Scientist: The binder covers a patch of loops and short helices on a eukaryotic isochorismatase-like domain-containing protein, where aromatic and aliphatic side chains lie among arginines.

The target is: MSSRFSKVKPEECILLICDIQERFRSVIYQYPSVIHAAKILLESAELFKIPVIATEQYPRALGHTVEELDPQKMKVYEKTVFSMIVPEVEKCLLEHSLRRTAIIVGIETHVCVLQTTLDLLEKGYSVHIVTDGVSSQRTMDRSTAFRRLEQAGAWLTTYESLLFQLLRSKDNPSFKQISELCKRPRPDPGLNTL

The starting design, an 84-residue minibinder, is: MRWDPNSPENRAEKREALQSLLEALEDVRRNADRMSPEEIRAKVDIIEWAEGYYVDAFPDSDPLVVEIRRLMRELRELADRRAS

The predicted pose of the binder on its target:
Amino acid sequence: MSSRFSKVKPEECILLICDIQERFRSVIYQYPSVIHAAKILLESAELFKIPVIATEQYPRALGHTVEELDPQKMKVYEKTVFSMIVPEVEKCLLEHSLRRTAIIVGIETHVCVLQTTLDLLEKGYSVHIVTDGVSSQRTMDRSTAFRRLEQAGAWLTTYESLLFQLLRSKDNPSFKQISELCKRPRPDPGLNTL
Amino acid sequence: MRWDPNSPENRAEKREALQSLLEALEDVRRNADRMSPEEIRAKVDIIEWAEGYYVDAFPDSDPLVVEIRRLMRELRELADRRAS
């Protein structure tokens, strides 16, 4: 059951990393921003004890998850369909059945991210799309997908806005570490004027 | 914006990506006896979709592009024959 106000709590979240693979480096608009946001969220998930599910689209053909994300340290599921919601991932989601808030980064916004989000919304999840952590080959596809996702009831956010919601206040024991993560130089996500 | 999808560096990466697609097709061919027609077609369809990211940087007559497309056709025909 998704929240109409969509406040996020760390104990209710799960982080989904969608197909951030080596062979997309030359083709995805502002891929360094996608990788950067994913890396910051992975480090933050460790601090908040938020579980992580990652997928790879046919890695024999498209390469494995980029090394910046330390793929040896996470559970990565292979797929040859666009949505992340394959039987193996569904089993993992059921193991975290109280975590009904999904945070999504990855590619492509209008393909795998969109279809994953629609599947999760149908299952009653609250879904948060990290706009500086998702992209497509073409800017029009990404921007149109944002509108479609919002119309479907997903929430658009940025990694910094999300992380400060998870902290709630300066009294959080992770405040200093999260604040320092948000101070790292960040690539341009290409989200100028809306 | 500093992104250039056709920089020499990106073109080199796209050629490596096409080579990876060819290697994945050869892997499907080697394993076809252990695969259903549906599985063969699903993998070829994903590779065809992925080819679309890279081929704009190269002419249709590029030997790598030609070989990739030939092998995709071969594997689809194999899957069709086994499904009939």

Colleague: Its first two helices and its N-terminal loop meet that patch. All the structures and outcomes here are computed, with a model's assessment of the interface standing in for any measurement. Each mutant is compared with the parent, the best design up to that point.

Scientist: Does E to D at position 23, with M to L at position 35, weaken or strengthen the binder's association with the target?

Colleague: Neither, by prediction, so the parent stays. In the binder's first helix, either acid only grazes target R60. Position 35 is in a loop and has no lasting contact with the target.

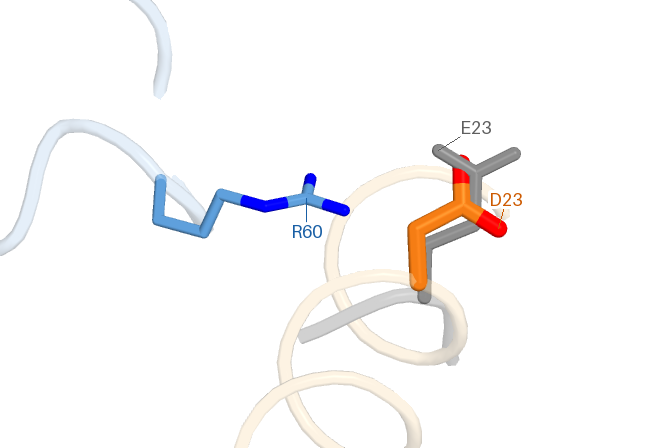
E to D at binder position 23 beside target R60, with the old side chain gray, the new one orange and target residues blue. Dashes in these pictures mark polar contacts in a single prediction; only those that persist from model to model count as bonds in the text.

Scientist: Suppose L to I at position 21 and Y to Q at position 54 are introduced. What happens to binding?

Colleague: It is predicted to weaken sharply, and the parent stays. Binder Y54, in the second helix, hydrogen-bonds to the backbone of target R23 and rests against target V27. Glutamine keeps the bond but loses the packing. Binder I21 also loosens the contact with target A61, so either edit could contribute.

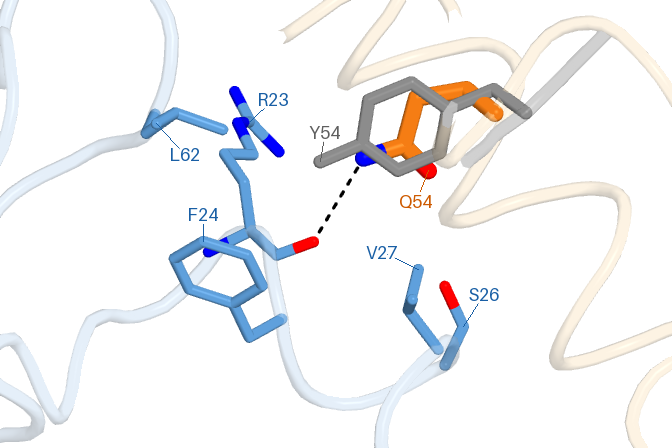
Y to Q at binder position 54, with target R23, F24 and V27.

Scientist: How's binding affected by E to L at position 13 and L to M at position 21?

Colleague: Positively, in the model, and this mutant becomes the parent. Binder L13 lies against target S26 as the glutamate did, perhaps usefully removing a charge from a partly covered spot. Binder M21 only brushes target A61 and L62, while binder I47 gains contact with A61. Neither edit can be credited alone.

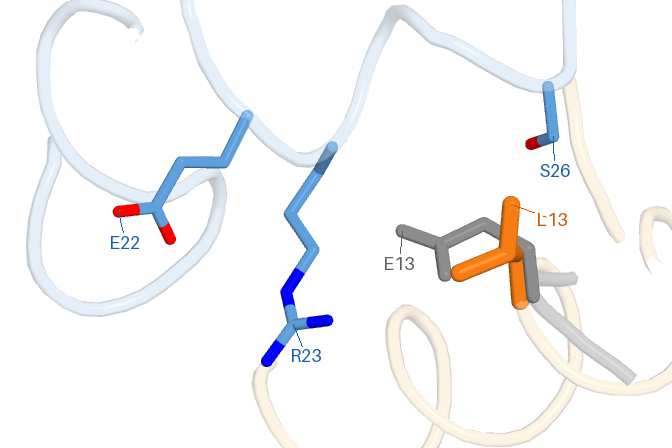
E to L at binder position 13, with target E22, R23 and S26.

Scientist: Does L to I at position 13, with K to N at position 43, loosen or tighten the association?

Colleague: The prediction is a much looser association, so neither is kept. Binder I13 still meets target S26. In the second helix, binder K43 lies against target Y58, whereas asparagine hydrogen-bonds to it. Binder I46 and I47 lose their contacts with target Q57 and A61, respectively. Lysine's long aliphatic stem may suit the ring better than a short amide does.

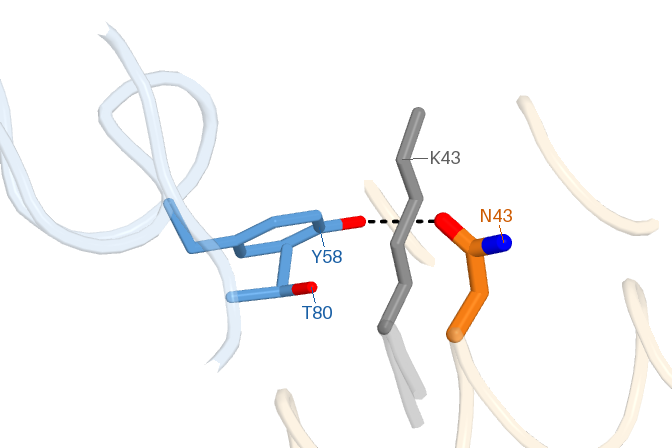
K to N at binder position 43, with target Y58 and T80.

Scientist: Suppose we take E to K at position 16 and A to M at position 24. What then?

Colleague: Predicted binding drops steeply, and the parent stands. Binder E16 forms a salt bridge with target R23, which lysine, being positive too, cannot make. Binder M24 touches the same target residues as alanine, Y58, R60 and A61, but its bulk may crowd them. Binder K43 also loses Y58 and sits near the like charge of R60.

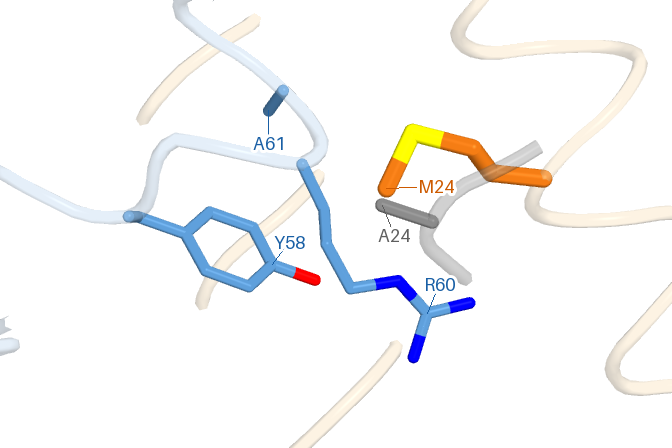
A to M at binder position 24, with target Y58, R60 and A61.

Scientist: How's binding affected by N to M at position 10 and Y to M at position 53?

Colleague: Favorably, the model says, and both edits pass into the new parent. Position 10 touches target S26 either way. Binder M53 gives up tyrosine's hydrogen bond to target E108, keeps contact with target F24, V27 and Q137, and adds a backbone hydrogen bond to Q137. Binder I46 gains target F82, and binder W49 gains F24. A flexible side chain may let the second helix settle more snugly.

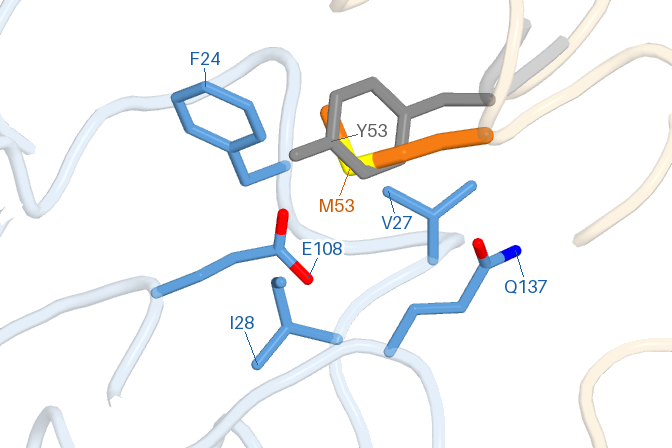
Y to M at binder position 53, with target F24, V27, E108 and Q137.

Scientist: Does K to M at position 43, with I to F at position 46, weaken or strengthen the association?

Colleague: It weakens it greatly in the prediction, so the parent is unchanged. Binder M43 still lies on target Y58. Binder I46 touches target Q57, Y58, T80 and F82, but phenylalanine trades T80 and F82 for L62. The ring may fit that spot poorly, though losing lysine's charge could also matter.

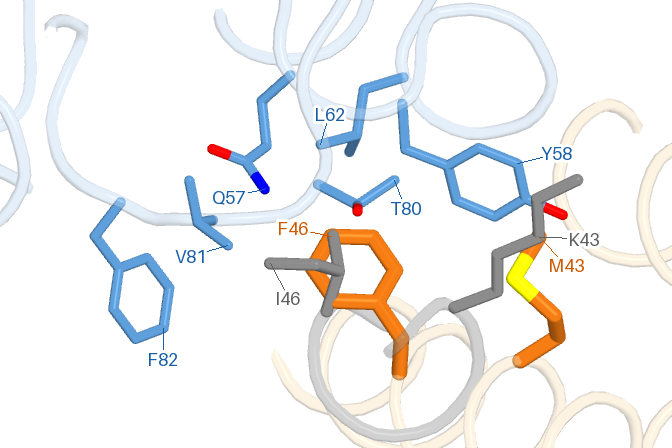
I to F at binder position 46 and K to M at position 43, with target Q57, Y58, L62, T80 and F82.

Scientist: Suppose the edits are E to Q at position 16 and K to F at position 43. What becomes of binding?

Colleague: It is expected to be far weaker, and both are dropped. Neutral binder Q16 hardly reaches target R23, so the salt bridge goes, while binder F43 keeps contact with target Y58. These replacements for E16 and K43 have all fared badly, which suggests both residues matter, although each came with a second edit.

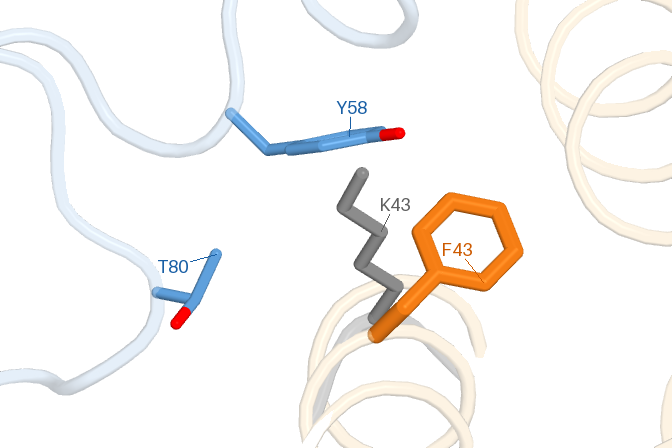
K to F at binder position 43, with target Y58 and T80.

Scientist: How's binding affected by W to F at position 3 and E to R at position 77?

Colleague: It isn't, really, as modelled, and the parent remains. In the N-terminal loop, binder W3 rests on target I28 and Y29, while the smaller phenylalanine just skims target S26. Position 77, in the third helix, makes no steady contact with either charge.

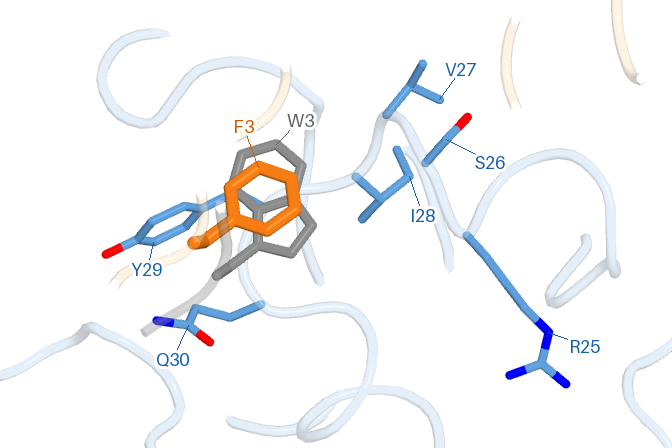
W to F at binder position 3, with target S26, I28 and Y29.

Scientist: Does W to F at position 3 weaken or strengthen the association when paired with L to I at position 78?

Colleague: It is predicted to do neither, so nothing carries forward. Binder F3 now settles against target S26, and binder position 78 stays clear of the target. The tryptophan's contacts appear dispensable.

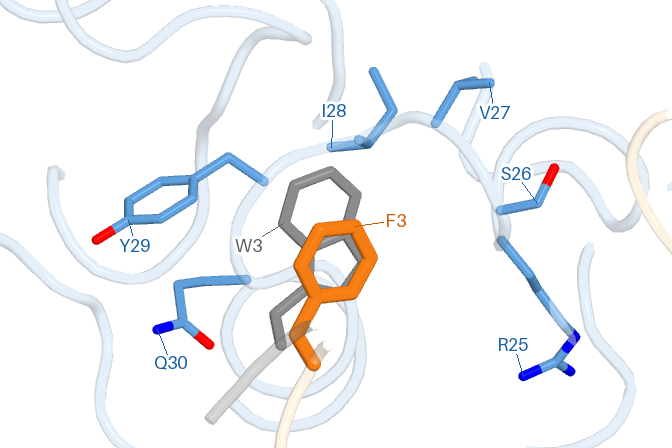
W to F at binder position 3, with target S26, I28 and Y29.

Scientist: Suppose A to H at position 17 and S to L at position 20 go in. What happens?

Colleague: Binding would probably weaken, according to the model, so we keep the parent. Both small first-helix residues lie against target R23. Binder H17 adds hydrogen bonds to target S26 and the R23 backbone, but binder L20 loses serine's bond to the backbone of target A61. The salt bridge from binder E16 disappears too. Larger side chains may disturb the fit around R23.

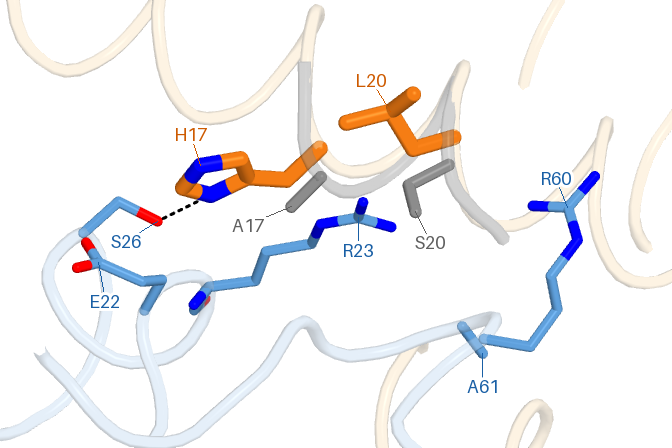
A to H at binder position 17 and S to L at position 20, with target R23, S26 and A61.

Scientist: How's binding affected by R to P at position 2 and R to A at position 34?

Colleague: Hardly at all, by prediction, and the parent stays. Both binder positions are in loops, without persistent target contacts before or after.

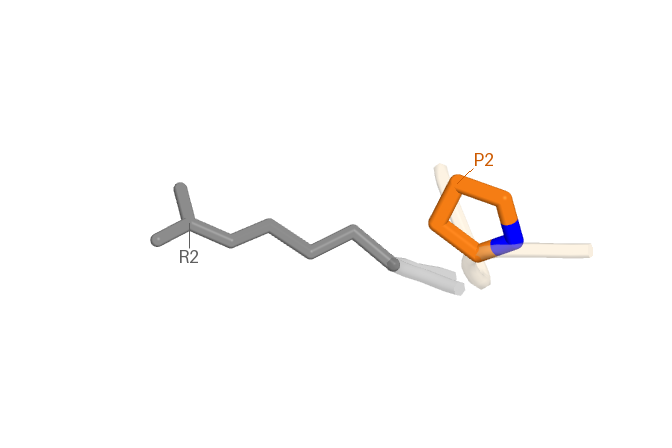
R to P at binder position 2, with no target residue near enough to be drawn.

Scientist: Does G to A at position 52, with Y to H at position 54, weaken or strengthen the association?

Colleague: Neither, in the model, so they aren't adopted. Binder position 52 doesn't engage the target. Binder H54 preserves both the hydrogen bond to the target R23 backbone and the packing against target V27. Since glutamine kept only the bond, a ring that also covers V27 may be what counts.

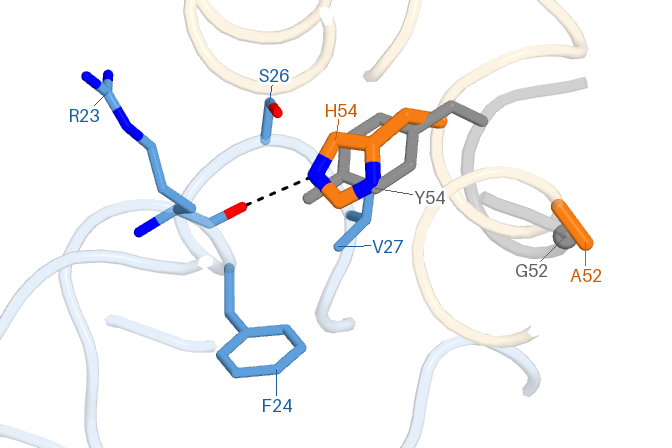
Y to H at binder position 54 and G to A at position 52, with target R23 and V27.

Scientist: Suppose M to P at position 1 accompanies W to F at position 3. What does binding do?

Colleague: Little change is expected, and the parent holds. Binder position 1 has no steady contact in parent or mutant, and binder F3 again swaps target I28 and Y29 for S26.

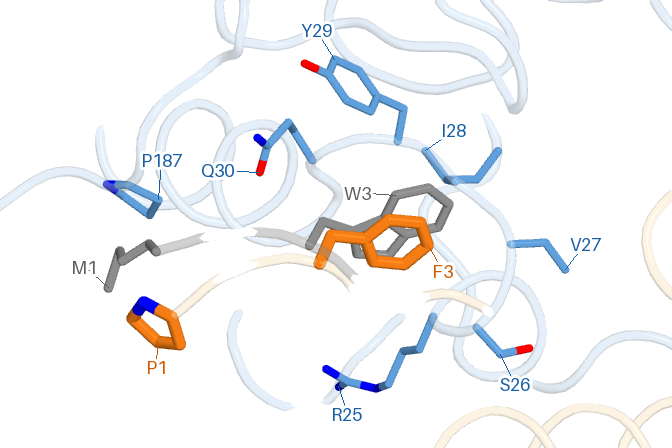
W to F at binder position 3 and M to P at position 1, with target S26, I28 and Y29.

Scientist: How's binding affected by M to N at position 10 and I to V at position 47?

Colleague: Predicted binding is about the same, so the parent stays. The restored binder N10 still touches target S26. The shorter binder V47 keeps target Y58 and lets go of A61, apparently at little cost.

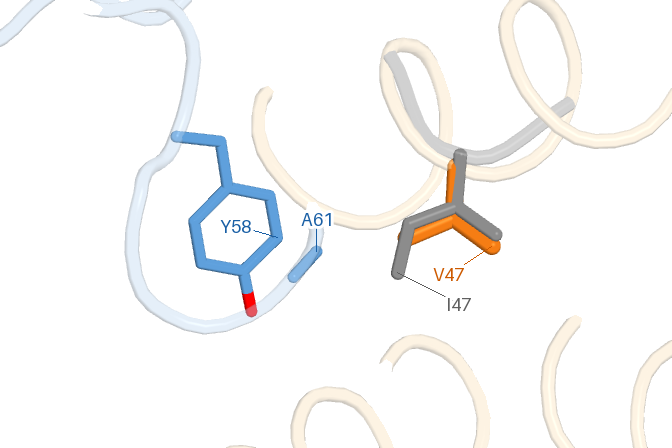
I to V at binder position 47, with target Y58 and A61.

Scientist: Does W to F at position 3, with M to N at position 10, weaken or strengthen the association?

Colleague: Neither is predicted, and the parent remains. Binder F3 meets target V27 and Y29 here, and binder N10 meets target S26. Asparagine's return is tolerated in both pairings, which suggests the earlier gain came mainly from Y to M at position 53.

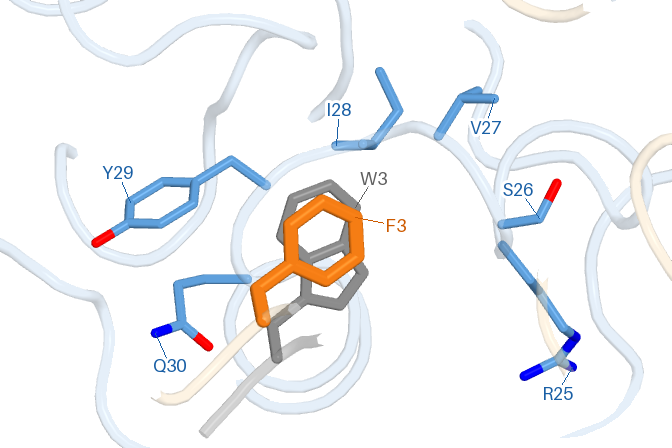
W to F at binder position 3, with target V27, I28 and Y29.

Scientist: Suppose we introduce M to V at position 53 and D to E at position 56. What happens to binding?

Colleague: The model expects it to weaken, so neither is kept. Either acid at binder position 56 forms a salt bridge with target R138. Binder V53 still touches target V27 and Q137, but loses target F24 and the backbone hydrogen bond to Q137. Valine's shorter reach is the likelier cause, though it isn't isolated.

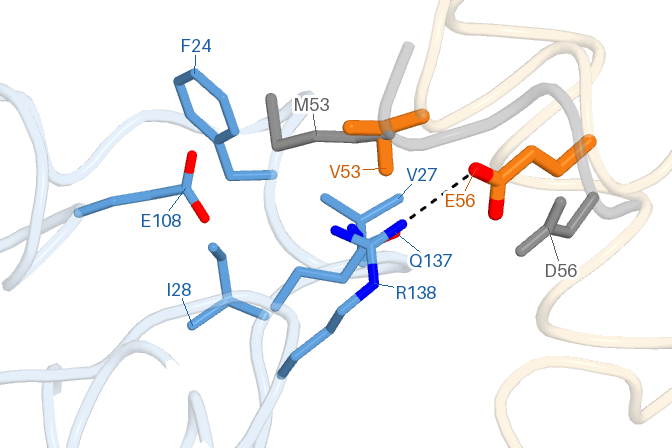
M to V at binder position 53 and D to E at position 56, with target F24, V27, Q137 and R138.

Scientist: Which design comes out best overall?

Colleague: The current parent, carrying M10, L13, M21 and M53. It is predicted to bind better than the start, with a confidently modelled interface.

Its sequence is: MRWDPNSPEMRALKREALQSMLEALEDVRRNADRMSPEEIRAKVDIIEWAEGMYVDAFPDSDPLVVEIRRLMRELRELADRRAS

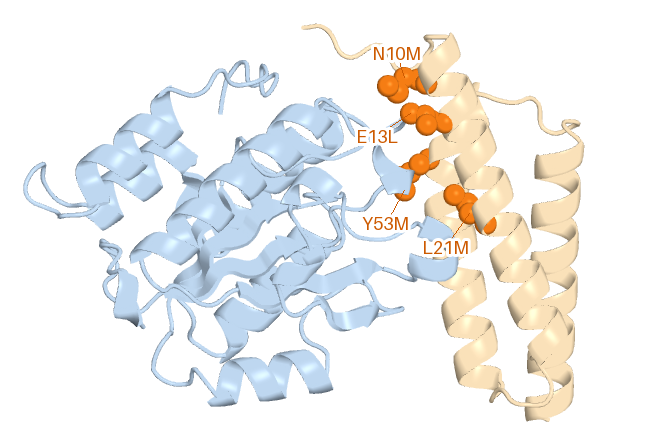
The whole final complex, with the target pale blue, the binder pale orange and side chains that differ from the start as orange spheres.

Scientist: So what does this target want from a binder?

Colleague: On the binder's first helix, the predictions favor an acid at 16 for target R23, small residues at 17, 20 and 24, and leucine at 13 together with methionine at 21.

On the second helix, they favor lysine at 43 against target Y58, isoleucine at 46 reaching target T80 and F82, methionine at 53 spanning target F24, V27 and Q137, and tyrosine or histidine at 54 for the target's R23 backbone and V27. Binder W49 and A50 add nonpolar contact and D56 pairs with target R138, though the need for these is untested. The N-terminal loop and positions 10 and 47 tolerate the substitutions tried.

Allowing for the paired edits, the predictions argue against removing the charge at 16 or 43, adding bulk at 17, 20, 24 or 46, shortening 53 to valine, or giving up the ring at 54.